Q: The target is molybdopterin-guanine dinucleotide biosynthesis protein B from Paracoccus: MKVFGVTGQKNSGKTGLTGRLIHEFRARGLSVSAIKHAHCHADIDHEGTDSFHLRAQGAGQVILSTPARWALMTELHAAAEPMLGDLIAQLTPCDLVLIEGYKTAPHPKIECHRPETGRPLLGAGFHIVAVASTGQPQTDLPLLDHDNTSAVADFVWTHAAEVA

The starting design is a 78-residue minibinder: NPIARTLQRMLRAAQRKARGVEREVRDLFDRMQRAIDDFRRAARRGDERDMERSVDRFQDAQNEFEDRLERIKRRRRQ

Predicted complex (target, then binder):
């Protein structure tokens, strides 16, 4: 199982690139999973749903199961957030896990960049191994075309880290 | 720590960008510096979760800085 990160500044197009990569790897016959880190207090379910109600009444865990998909929701309360390694271990085996967020974790990442945002590159300290840009930023890292999904996917597959 | 050095460089770049309007964004620079200090403390402890949270707080302040600076520039052009 391989892991690779997609990161970047606000409005750099990272969620769009992650989605294009998922589609591309699936078209290549690979199984792909994703992990996204949100650092705000986000509700996974909506007010008025049965799962929201059960959780609001104090259920520590709620499973929602349908013919199409299922989910487990766990309330942390005062418990620490799971580490990235714990979340990876929860996934069923697949060929590739794409990770959005967890910027300080040591997995290799590509940095999305758009010159029009005017924001600096995150760069060398974040385990970034390439820049995928719509422009030509100054960087010592490999520079890829943000819009060339096939070339970005080739790079990701070659540089993704194996997970034991 | 390379991440801390990167964050410090970004703060210095933001400060250069804000020349002439420092008072209007000083709170955001303070938040960025506090996030760097928090990151350094977390890194010394090996606290990976607090390292990640500190970087998130820095980026939140940086995003707010960029938005506020854009509003300031629009006002001064009018």
């Amino acid at each position: 199982m391989k892991v690779f990160g997609v990161t970047g500044q606000k409005n750099s197009g990272k969620t769009g690139l992650t989605g294009r990569l998922i589609h591309e790897f699936r078209a290549r016959g690979l199984s792909v999973s994703a992990i996204k880190h949100a650092h705000c207090h986000a509700d996974i379910d909506h007010e008025g749903t049965d799962s929201f109600h059960l959780r609001a009444q104090g259920a520590g865990q709620v499973i929602l199961s349908t013919p199409a998909r299922w989910a487990l929701m766990t309330e942390l309360h005062a418990a620490a957030e799971p580490m990235l390694g714990d979340l990876i271990a929860q996934l069923t085996p697949c060929d590739l896990v794409l990770i959005e967020g967890y910027k300080t974790a040591p997995h290799p990442k590509i940095e999305c960049h758009r010159p029009e945002t005017g924001r600096p590159l995150l760069g060398a300290g974040f385990h970034i191994v390439a820049v995928a840009s719509t422009g030509q930023p100054q960087t010592d890292l490999p520079l890829l075309d943000h819009d060339n999904t096939s070339a970005v996917a080739d790079f990701v597959w070659t540089h993704a880290a194996e997970v034991a | 720590n390379p991440i801390a050095r990167t964050l410090q460089r970004m703060l210095r770049a933001a400060q250069r960008k804000a020349r002439g309007v420092e008072r209007e964004v000083r709170d955001l620079f303070d938040r960025m510096q506090r996030a760097i200090d928090d990151f350094r403390r977390a890194a010394r402890r090996g606290d990976e979760r607090d390292m990640e949270r500190s970087v998130d707080r820095f980026q939140d302040a940086q995003n707010e800085f960029e938005d506020r600076l854009e509003r300031i520039k629009r006002r001064r052009r009018q």

Where do they meet?

A: Every structure and outcome here is computed, and none is measured in an experiment. The site is mostly target loops. The binder's first helix rests on the target's Pro120, Leu122 and Phe126. Its third helix runs from the target's Met83, past His39 and Tyr102 to Thr104, to Lys10 and Arg119.

Q: What does Glu66→Phe do in the binder's third helix?

A: It is predicted to strengthen binding. Both side chains lie against the target's Arg119, but glutamate forms no salt bridge there, and a flat ring probably covers the arginine better. Phe66 is carried forward.

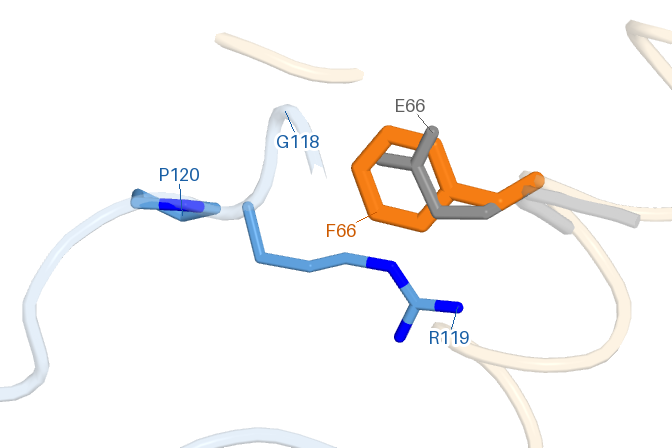
Glu66→Phe beside the target's Arg119, with the old side chain gray, the new one orange and target residues blue. In every panel, a dashed line is a polar contact in that particular model; only those that persist from model to model count as bonds in the text.

Q: And Ile3→His, in the first helix?

A: That is predicted to be harmful. Isoleucine touches the target's Thr104, Gly125 and Phe126. Histidine hydrogen-bonds to the Phe126 backbone but leaves Gly125, and the binder's Met10 loses the target's Pro120. A nonpolar side chain seems to fit better, so Ile3 stays.

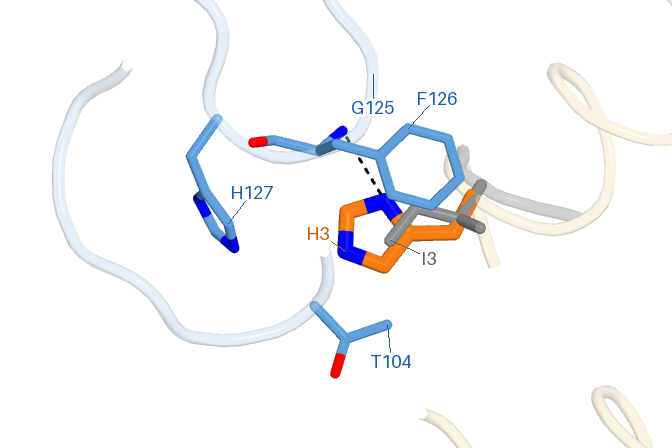
Ile3→His with the target's Thr104, Gly125 and Phe126.

Q: What about reversing a charge with Glu52→Lys?

A: The change is predicted to be harmless, though no gain, and is not kept. Glutamate hydrogen-bonds to the target's backbone from Tyr102 to Thr104. Lysine trades that for a hydrogen bond to His37 and a salt bridge with Glu81, apparently an even exchange.

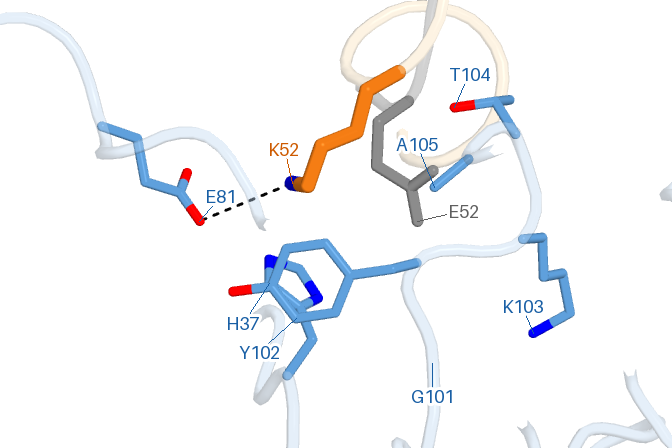
Glu52→Lys among the target's His37, Glu81 and Tyr102 to Thr104.

Q: How does Met10→Ile/Arg49→Phe/Gln59→Asp/Asn63→Tyr fare?

A: Predicted binding is weaker than for the best design so far. Ile10 keeps the target's Pro120 but loses Leu122, and Phe49 gives up a hydrogen bond to the Glu81 backbone. Asp59 leaves Lys103 for Arg119, while Tyr63 hydrogen-bonds to Asn11 instead of Arg119. No single change can be blamed, and all are dropped.

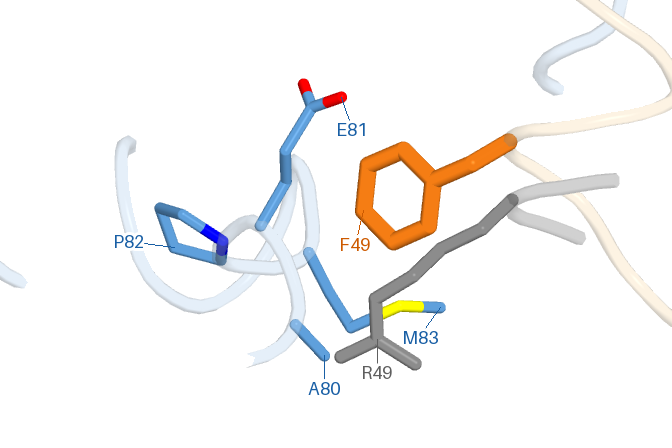
Arg49→Phe beside the target's Ala80 to Met83.

Q: What happens with Asp60→Glu?

A: It is predicted to be neutral. Aspartate only grazes the target's His39, and the longer glutamate has no lasting contact, so little seems at stake. Asp60 remains.

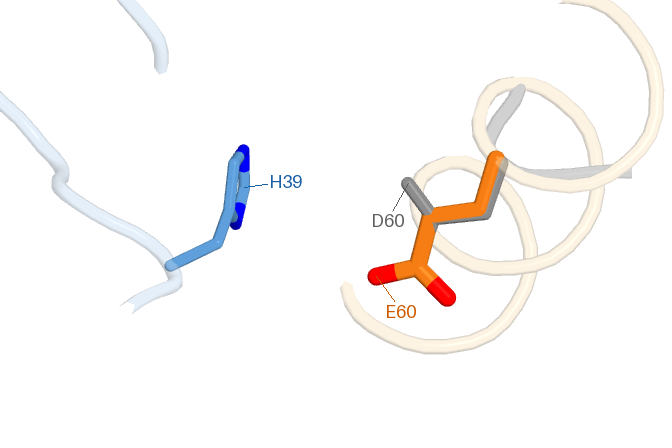
Asp60→Glu near the target's His39.

Q: And Leu7→Tyr, back in the first helix?

A: This change is predicted to weaken binding. Tyrosine rests on the target's Phe126, which leucine hardly reaches, but the binder's Val55 loses that ring and its Ile3 loses the target's Thr104. The larger side chain may displace its neighbours, and Leu7 stays.

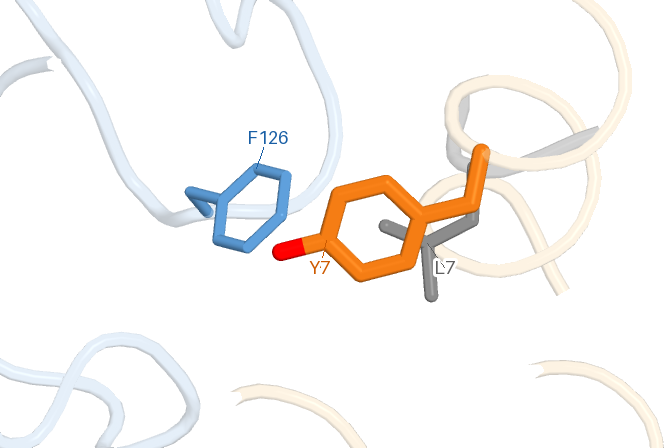
Leu7→Tyr beside the target's Phe126.

Q: What does Asn63→His do?

A: It is predicted to be harmful and is discarded. Asparagine lies against the target's Lys10 and hydrogen-bonds to Arg119. Histidine bonds to Gln9 instead and merely touches Arg119. A ring may be a poor substitute for a small oxygen-bearing group between these basic residues.

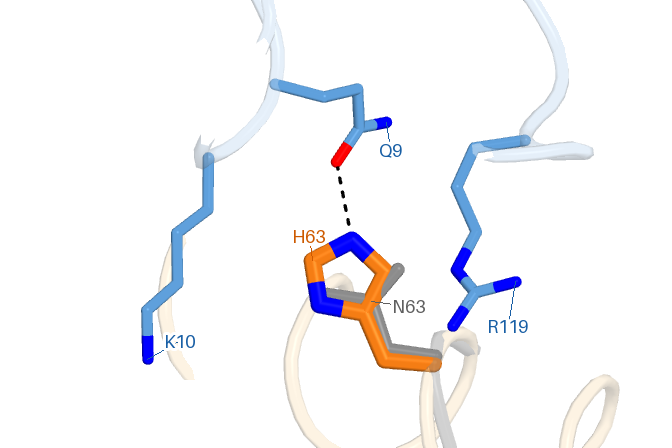
Asn63→His with the target's Gln9, Lys10 and Arg119, the old binder overlaid on the new pose.

Q: How about Pro2→His/Arg49→Trp?

A: Together they are predicted to weaken binding, so neither is kept. His2 settles against the target's Gly125, which the binder's Ile3 loses. Trp49 contacts the target's Glu81 but gives up arginine's packing on Ala80 and Met83. Either change could be responsible.

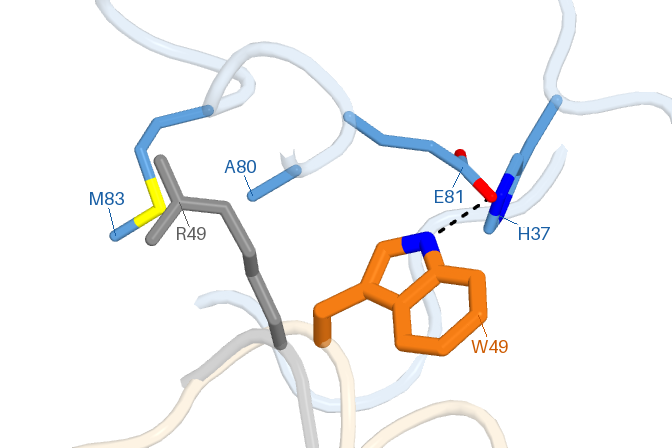
Arg49→Trp with the target's Ala80, Glu81 and Met83.

Q: Does Met51→Thr matter?

A: Predicted binding is essentially unchanged. Both side chains only brush the target's Thr104, which suggests a peripheral position. Met51 stays.

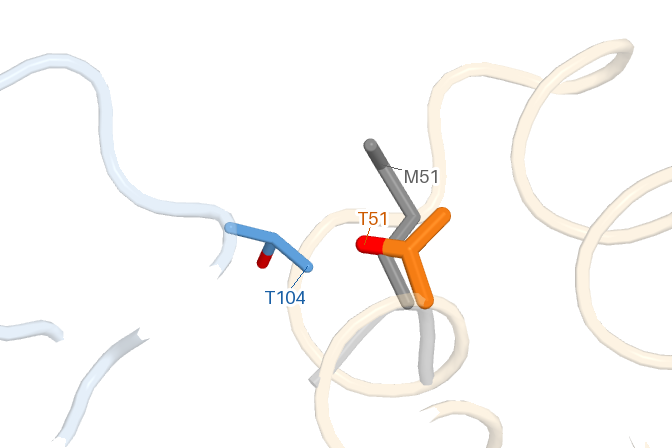
Met51→Thr near the target's Thr104.

Q: What about Asp50→Gly/Asn63→Asp?

A: The pair is predicted to be harmless, with no gain to carry forward. Position 50 has no regular target contact either way. Asp63, shaped much like asparagine, still lies against the target's Lys10 and turns the Arg119 hydrogen bond into a salt bridge.

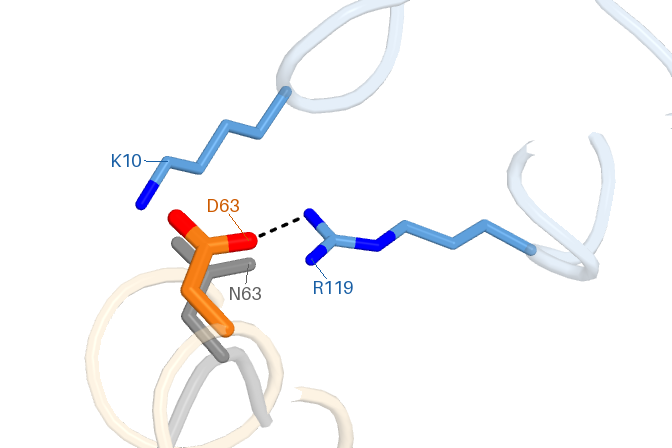
Asn63→Asp with the target's Lys10 and Arg119.

Q: And Glu48→Arg/Gln59→Asn?

A: This design is predicted to weaken binding greatly and is dropped. Before, Glu48 rests on the target's Met83 and Gln59 hydrogen-bonds to Lys103. Afterwards the binder cannot be placed reliably, so new contacts are unknown. Asparagine may be too short for Lys103, but Arg48 could equally be the cause.

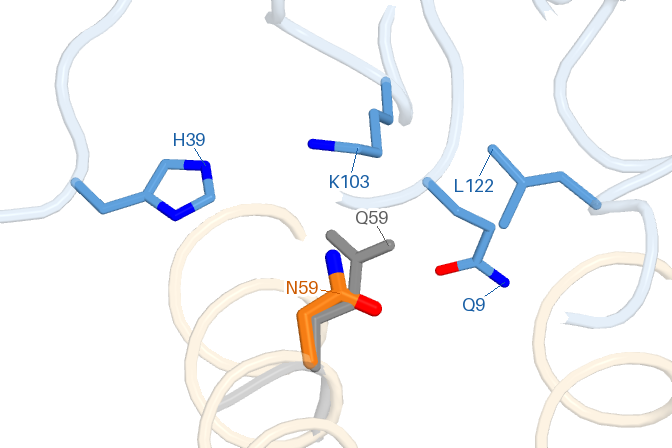
Gln59→Asn near the target's His39 and Lys103, overlaid on the earlier design's pose.

Q: What comes of Leu7→Pro/Glu52→Arg/Asp56→Ser/Gln59→Asn?

A: The set is predicted to be very harmful, and none of it is kept. With no trustworthy arrangement of the complex, explanations are guesses. Proline tends to break helices, and the other changes replace residues that contact the target's His39 and Tyr102 to Thr104.

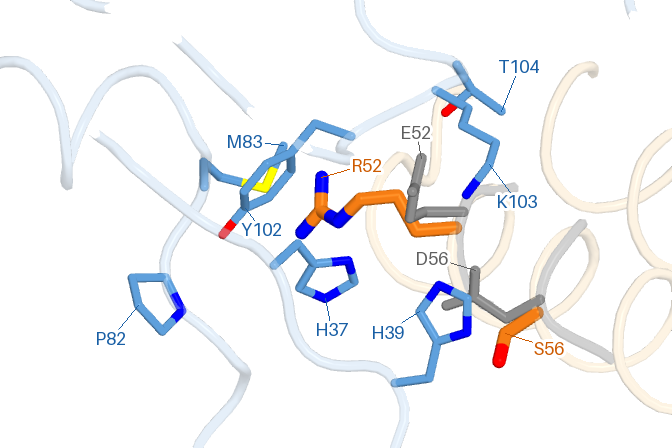
Glu52→Arg/Asp56→Ser near the target's His39 and Tyr102 to Thr104, overlaid on the earlier design's pose.

Q: How does Glu52→Gln/Gln59→Glu do?

A: It is predicted to be helpful and becomes the best design so far. Gln52 loses the target's His37 but keeps hydrogen bonds to Thr104 and the Lys103 backbone. Glu59 forms a salt bridge with Lys103 where glutamine made a hydrogen bond, and the binder's Arg9 gains a bond to the target's Leu122 backbone. The charge may be better placed at 59, though neither change is tested alone.

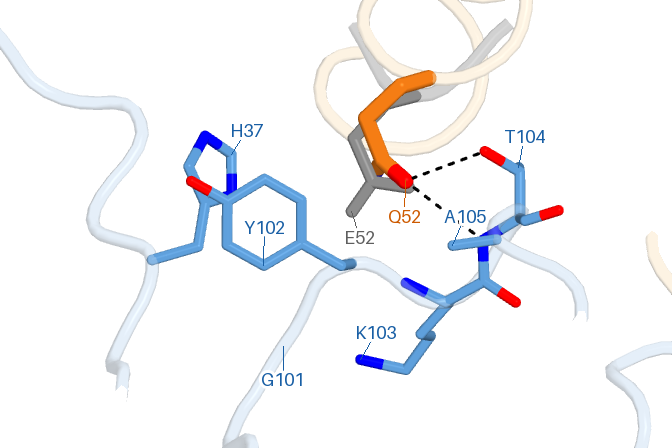
Glu52→Gln beside the target's His37 and Tyr102 to Thr104.

Q: And Arg45→Ala, in the second helix?

A: No real effect on binding is predicted. Neither side chain has a persistent target contact, and Arg45 stays.

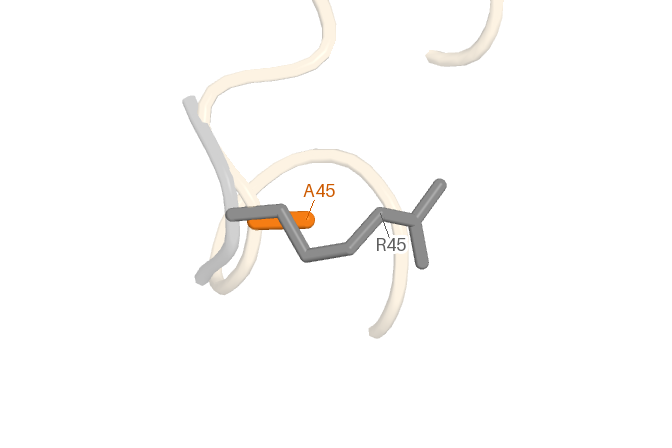
Arg45→Ala, with no target residue close enough to be drawn.

Q: What about Met10→Leu/Val21→His/Asp50→Glu/Gln62→Asn?

A: The combination is predicted to strengthen binding, and all four changes are carried forward. Leu10 keeps the target's Pro120 while losing Leu122. Asn62 hydrogen-bonds to the target's Gln9, which glutamine only skims. The binder's loop position 21 and helix position 50 stay clear of the target. The new bond is a plausible contributor, but the credit belongs to the group.

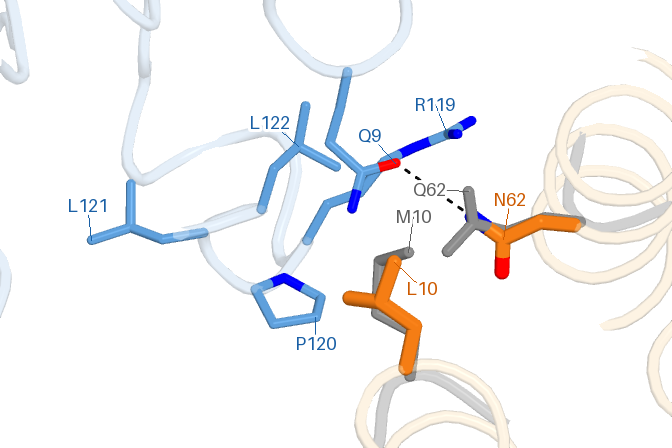
Met10→Leu/Gln62→Asn with the target's Gln9 and Arg119 to Leu122.

Q: What does Met51→Ser do?

A: It is predicted to be harmless, without improving on the best design so far. Like methionine and threonine, serine scarcely meets the target's Thr104. Met51 is retained.

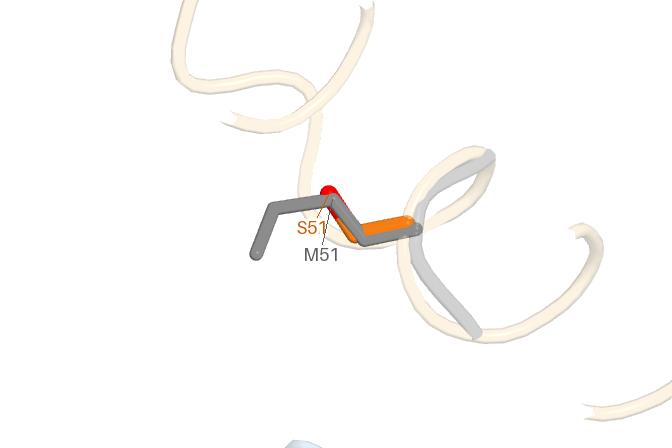
Met51→Ser, with no target residue near enough to appear.

Q: And Leu10→Asn?

A: Weaker binding is predicted, so Leu10 stays. Asparagine hydrogen-bonds to the target's Leu122 backbone but abandons Pro120, and the binder's Arg9 loses its bonds to the backbone of the target's Leu121 and Leu122. The polar group may compete with Arg9 while leaving the proline uncovered.

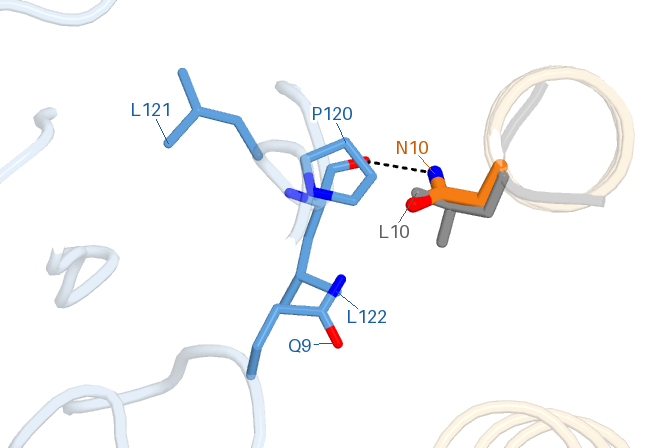
Leu10→Asn beside the target's Pro120, Leu121 and Leu122.

Q: Which design is best overall?

A: The one carrying Met10→Leu/Val21→His/Asp50→Glu/Glu52→Gln/Gln59→Glu/Gln62→Asn/Glu66→Phe. It is predicted to bind far more strongly than the start, and its interface is modelled with confidence.

Its sequence is: NPIARTLQRLLRAAQRKARGHEREVRDLFDRMQRAIDDFRRAARRGDEREMQRSVDRFEDANNEFFDRLERIKRRRRQ

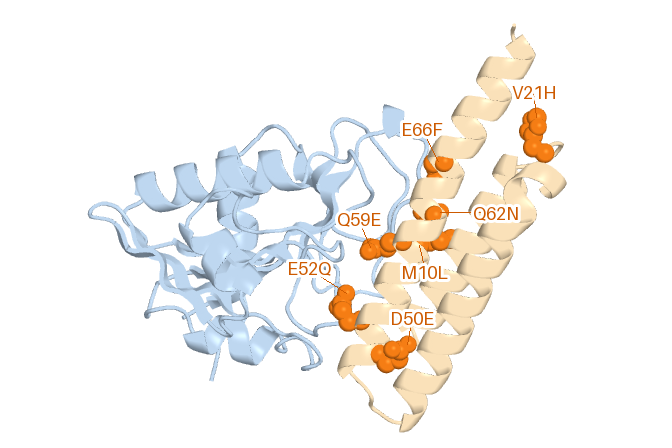
The final complex, with the target pale blue, the binder pale orange and side chains that differ from the start as orange spheres.

Q: What does this target want from a binder?

A: The predictions favor nonpolar binder side chains, Ile3, Val55 and Leu10, over the target's Phe126 and Pro120, with the binder's Arg9 bonding to the nearby backbone. They also favor an aromatic ring at 66 against the target's Arg119, the only gain traced to a single change.

The rest is largely polar. The binder's Gln52 bonds to the target's Thr104, Glu59 pairs with Lys103, Asp56 meets His39, Asn62 reaches Gln9 and Asp67 pairs with Lys10. Position 63 suits asparagine or aspartate beside Arg119, while Glu48 and Arg49 cover the target's Met83. Binder positions 45, 50, 51 and 60 tolerate the changes tried.

The predictions disfavor histidine at 3 or 63, tyrosine at 7 and asparagine at 10, even though each makes a new contact. Shorter side chains at 59, aromatics at 49 and proline at 7 are also suspect, but appear only alongside other changes.